The target is a cupin domain-containing protein from Phenylobacterium sp., possibly one domain of a longer chain. The binder is a nanobody, and its site spans several of the target's β-strands and the neighboring loops. All structures and binding outcomes here are computed, not measured.

Target sequence: MMQDDDRTVGRLVAAQDARWTALEPGVEYVLLKADATGFTTLTRFAAGATGGWHTHPGGEELFVVSGEAKMGGHVLRAGDYVETPPDGRHRVEALAETLLFVRLPQLPIYDVVAAKVQIGDET

Starting nanobody: QVQLQESGGGLVQAGDSLRLSCTTSGSLSSNYIMGWFRQAPGEEREFGASILNEEFIYYADSVKGRFTISRDNAKNTVYLQMNSLKAEDTAVYYCAAGPIFLYDRVDGYKYWGQGTQVTVSS

Numbering runs sequentially along each chain, not by an antibody scheme. Each step mutates the reference, meaning the best design so far, and is compared with it.

What follows from N31Y/R105A? In CDR1, the binder's Asn31 hydrogen-bonds to the target's Thr21 and to the backbone of Arg19 and Leu31. In CDR3, its Arg105 bonds to the backbone of target Asp111 and touches Val113.

The pair is predicted to be harmful and is dropped. The mutant cannot be placed reliably on the target, so its contacts are unknown. Lost hydrogen bonds are a plausible cause, but this step cannot separate the two mutations.

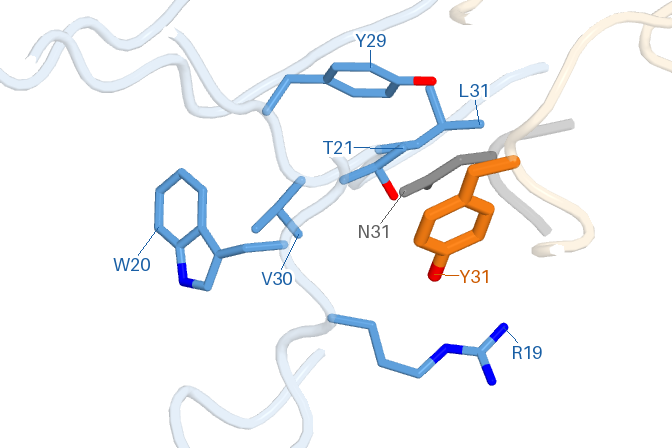
N31Y near target Arg19, Thr21 and Leu31, with the old side chain gray, the new one orange and target residues blue. These views use one predicted model apiece and draw its polar contacts as dashes; the text follows the consensus of the predictions, so the two can differ.

How does V106Y fare, at a CDR3 valine with no lasting target contact?

It is predicted to be harmless, but brings no gain, and the reference stays. Tyrosine finds no consistent partner either.

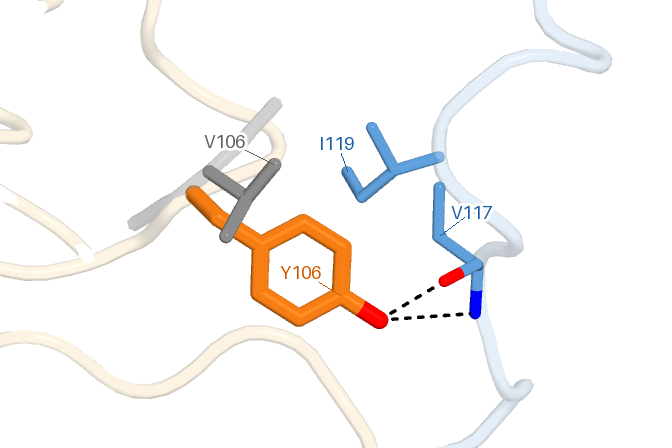
V106Y with target Val117 and Ile119.

What about F101L? The binder's Phe101, in CDR3, lies against the target's Leu23, Tyr29, Leu107 and Pro108.

Predicted binding is weaker, so phenylalanine stays. The model yields no dependable arrangement of the complex. Leucine may be too small to span this hydrophobic patch.

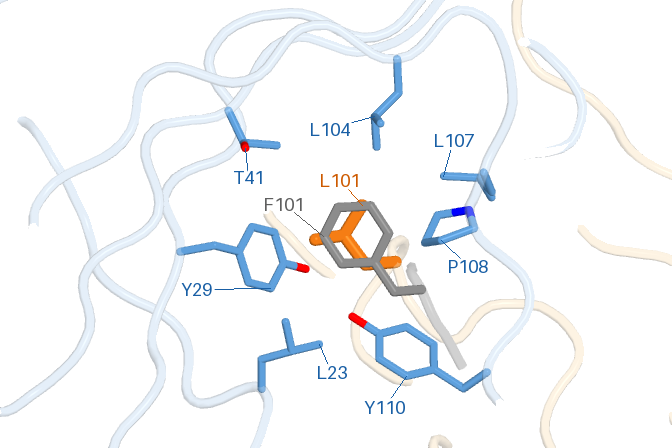
F101L amid target Leu23, Tyr29, Leu107 and Pro108.

What does F56N do in CDR2, where the binder's Phe56 covers target Ala34, Asp35, Gly38 and Phe39?

It is predicted to boost binding and joins the reference. Asn56 keeps the contact with target Phe39, and later models also show it hydrogen-bonding to the backbone of target Asp35. A small amide probably suits this partly polar edge better than a hydrophobic ring.

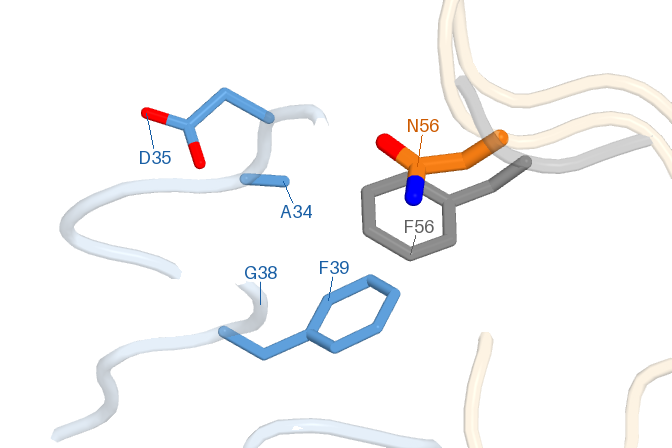
F56N beside target Ala34, Asp35, Gly38 and Phe39.

How does L102Y compare? The binder's Leu102, in CDR3, touches target Leu23 and Tyr110.

Predicted binding is stronger, and the mutation is carried forward. Tyr102 keeps both partners and reaches target Val113, which the binder's Arg105 also touches in this model. A few contacts elsewhere fade, but the longer aromatic side chain seems to bridge the target's strand and loop better.

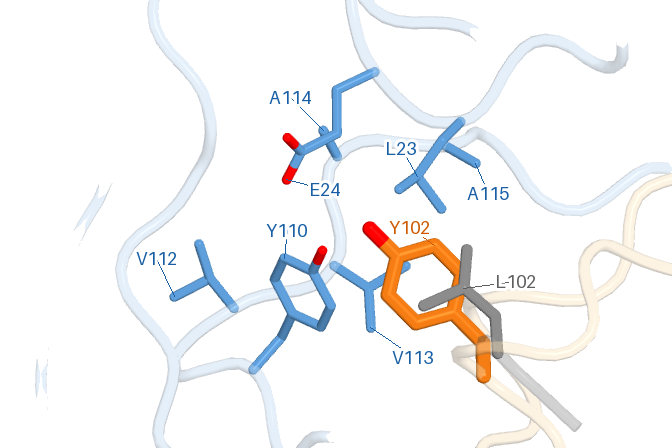
L102Y among target Leu23, Tyr110 and Val113.

What happens with L52P, at a CDR2 leucine resting on target Leu31?

This is predicted to diminish binding and is discarded. Pro52 touches target Phe39 instead, and new contacts elsewhere, including a hydrogen bond from binder Tyr58 to the backbone of target Leu107, do not compensate. Proline may strain CDR2 as well as giving up the leucine-to-leucine contact.

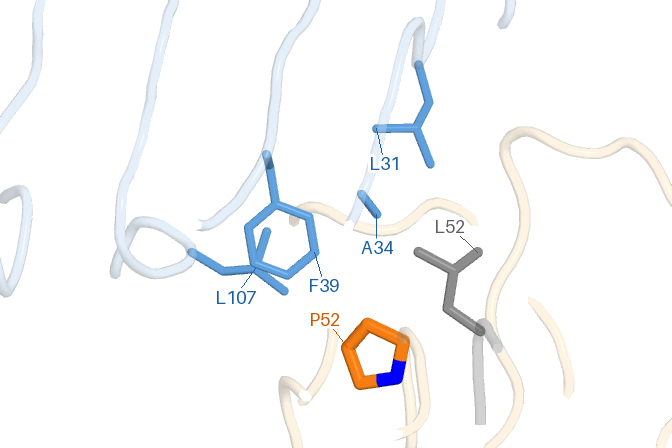
L52P near target Leu31 and Phe39.

What is the effect of Y58W/Y103A? The binder's Tyr58, in CDR2, only grazes target Phe39 and Leu107, while its Tyr103, in CDR3, sits against that same leucine.

Together they are predicted to be harmful, and both tyrosines remain. Trp58 makes fuller contact with both target residues, but Ala103 hardly reaches Leu107. Losing one ring may cost more than enlarging the other gains, though neither mutation is tested alone.

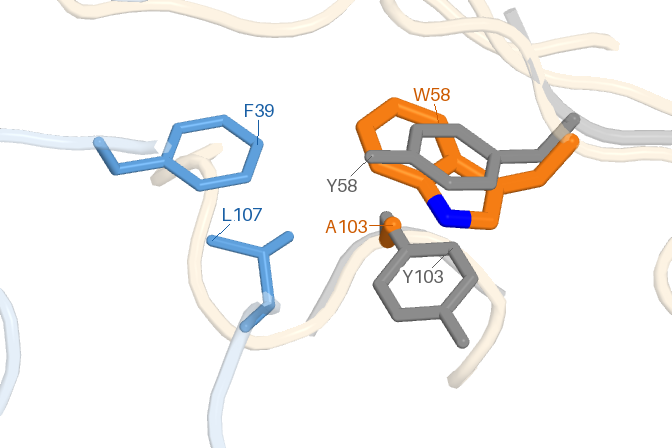
Y58W/Y103A around target Phe39 and Leu107.

Where does N56L lead? The binder's Asn56 bonds to the backbone of target Asp35 and touches Phe39.

It leads to weaker predicted binding, so asparagine is kept. Leu56 touches target Ala34, Asp35 and Phe39, but its side chain cannot form the hydrogen bond. Asparagine has now outperformed two hydrophobic residues, suggesting that polarity matters more here than coverage.

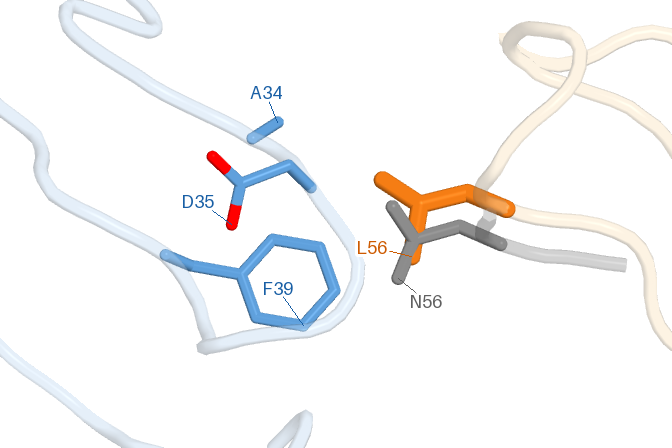
N56L beside target Ala34, Asp35 and Phe39.

What comes of N31F/F101A? The binder's Asn31 bonds to target Arg19, Thr21 and Leu31, and its Phe101 now contacts target Leu23, Tyr29, Leu107, Pro108 and Tyr110.

Predicted binding is much weaker, and the reference is unchanged. Phe31 keeps a backbone hydrogen bond to target Tyr29 and touches Val30 and Leu31, but the amide's bonds are gone. Ala101 reaches only target Tyr110. Both losses could contribute, in unknown proportion.

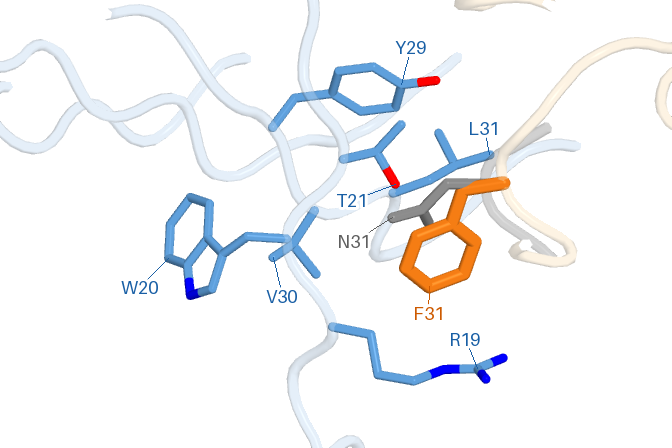
N31F near target Arg19, Thr21, Tyr29, Val30 and Leu31.

What does F101G do on its own, at the binder ring lying between target Leu23, Tyr29, Leu107, Pro108 and Tyr110?

It is predicted to diminish binding sharply and is set aside. Gly101 merely brushes target Pro108 and Tyr110. The binder's Ile100 also loses target Leu31, and its Arg105 loses target Val113, so the ring probably both fills the patch and steadies CDR3.

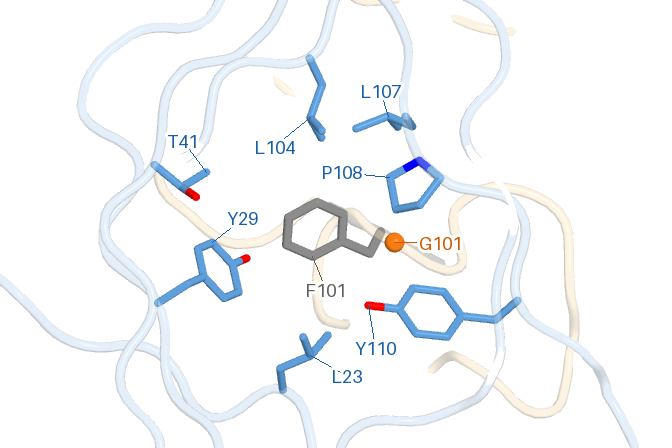
F101G amid target Leu23, Tyr29, Leu107, Pro108 and Tyr110.

How does N31Y fare alone, replacing the binder amide that bonds to target Arg19, Thr21 and Leu31?

It is predicted to be harmful, so Asn31 stays. Tyr31 lies against target Arg19, Tyr29, Val30 and Leu31 and retains the backbone bond to Tyr29, but loses the other hydrogen bonds. A ring's broad contact apparently cannot replace a compact amide that both donates and accepts them.

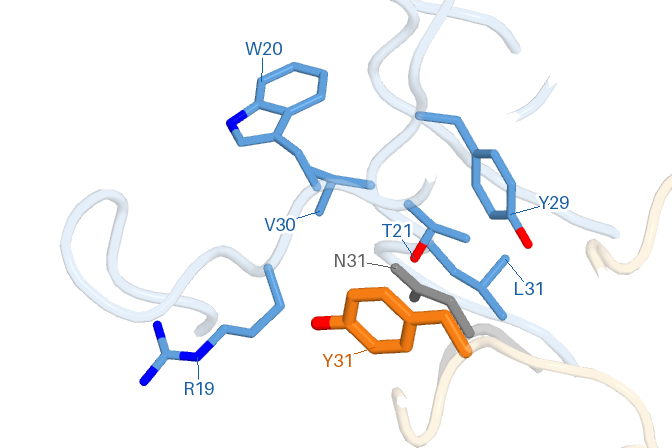
N31Y with target Arg19, Thr21, Tyr29, Val30 and Leu31.

What about P99F, where the binder's CDR3 proline rests on target Tyr29?

The mutation is predicted to be very harmful and is not kept. Phe99 leaves that tyrosine for target Thr21, Ala22 and Val117. The larger ring may not fit the original spot, and proline's rigidity may help shape the loop that carries binder Phe101.

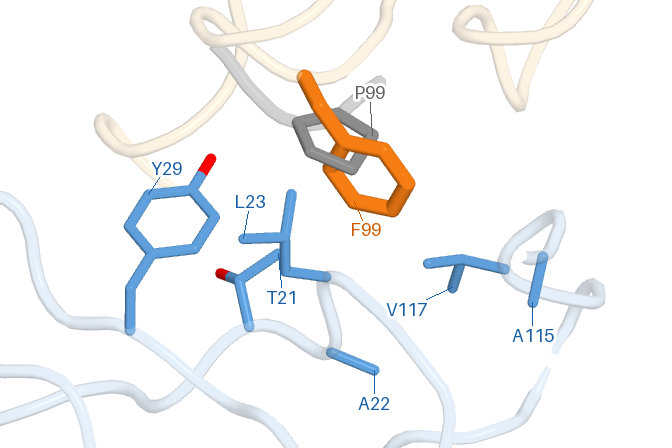
P99F near target Thr21, Ala22, Tyr29 and Val117.

What results from S30R/K110D? The binder's Ser30, in CDR1, just skims target Leu31, and its Lys110, in CDR3, has only a glancing contact with target Lys116.

The pair is predicted to be helpful, and both enter the reference. The contacts do not explain why: Arg30 sits near the like charge of target Arg11, and Asp110 has no regular partner. Removing a positive charge near target Lys116 might help, but neither mutation can be credited separately.

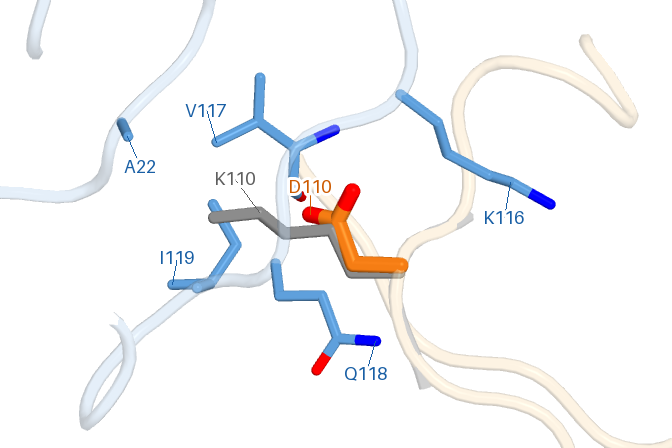
K110D with target Lys116, Val117 and Gln118.

How does F101L behave in this reference, where the binder's Phe101 still touches target Leu23, Tyr29, Leu107, Pro108 and Tyr110?

Predicted binding is far weaker, and phenylalanine again stays. Leu101 holds target Leu23, Pro108 and Tyr110 but misses Tyr29 and Leu107. Hydrophobicity alone seems insufficient without the ring's reach and flat face.

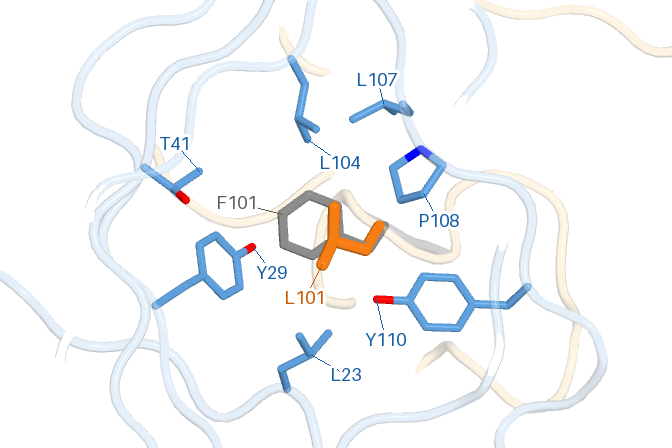
F101L among target Leu23, Tyr29, Leu107, Pro108 and Tyr110.

What does Y109F change, at a CDR3 tyrosine with no persistent target contact?

Predicted binding is essentially unchanged, and the reference stands. Phe109 only grazes target Lys116, so the missing hydroxyl probably has little role at the interface.

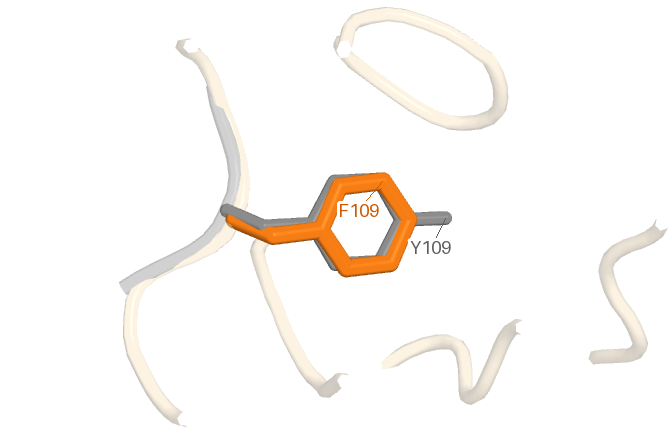
Y109F, with no target residue close enough to be drawn.

What happens with N53Q/F101L? The binder's Asn53, in CDR2, hydrogen-bonds to the backbone of target Ala34, while its Phe101 occupies the patch around target Tyr29 and Leu107.

The combination is predicted to diminish binding greatly and is dropped. The nanobody shifts on the target, and binder Asn56 and Pro99 lose target Phe39 and Tyr29, respectively. Gln53 keeps the hydrogen bond and adds contact with target Leu31, while Leu101 touches only target Leu23, Glu24 and Tyr110. F101L alone already carries a large predicted cost, so the effect of N53Q remains unclear.

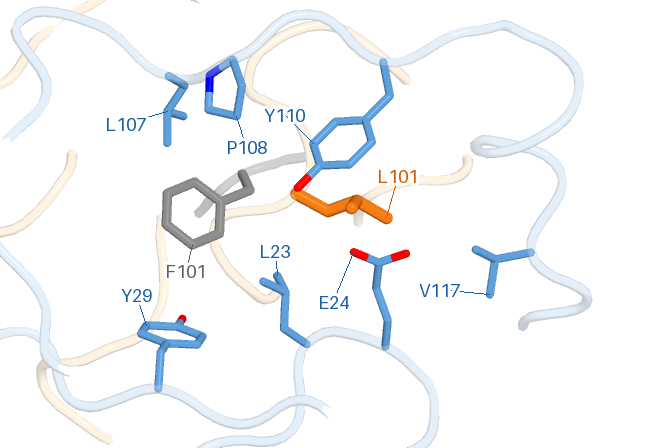
F101L with target Leu23, Glu24, Tyr29, Leu107 and Tyr110.

The best design overall carries S30R/F56N/L102Y/K110D. Its interface is modelled with confidence, and its predicted binding is much stronger than the starting nanobody's.

Final nanobody: QVQLQESGGGLVQAGDSLRLSCTTSGSLSRNYIMGWFRQAPGEEREFGASILNEENIYYADSVKGRFTISRDNAKNTVYLQMNSLKAEDTAVYYCAAGPIFYYDRVDGYDYWGQGTQVTVSS

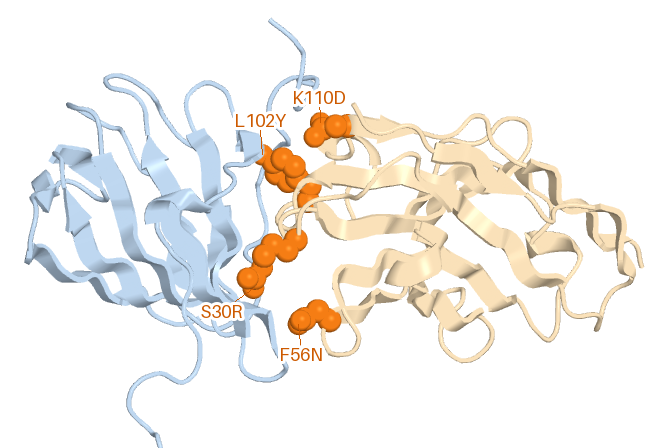
The whole final complex, with the target pale blue, the binder pale orange and side chains that differ from the start as orange spheres.

The predictions favor a binder with an aromatic center and small polar residues at its edges. In CDR3, they favor Phe101 on the target's patch of Leu23, Tyr29, Leu107, Pro108 and Tyr110, flanked by a compact Pro99 and a Tyr102 long enough to reach target Val113. In CDR1 and CDR2, they favor Asn31 bonding to target Thr21 and nearby backbone, Leu52 against target Leu31, and Asn56 bonding to the backbone of target Asp35. Binder Arg30 and Asp110 are supported only as a pair, and the swaps tried at binder positions 106 and 109 make little difference. The changes to avoid, by these predictions, are shrinking the binder's Phe101, replacing its amides at 31 or 56 with rings or hydrophobic side chains, putting proline at 52 or a bulky ring at 99, and trading Tyr103 away for a larger ring at 58.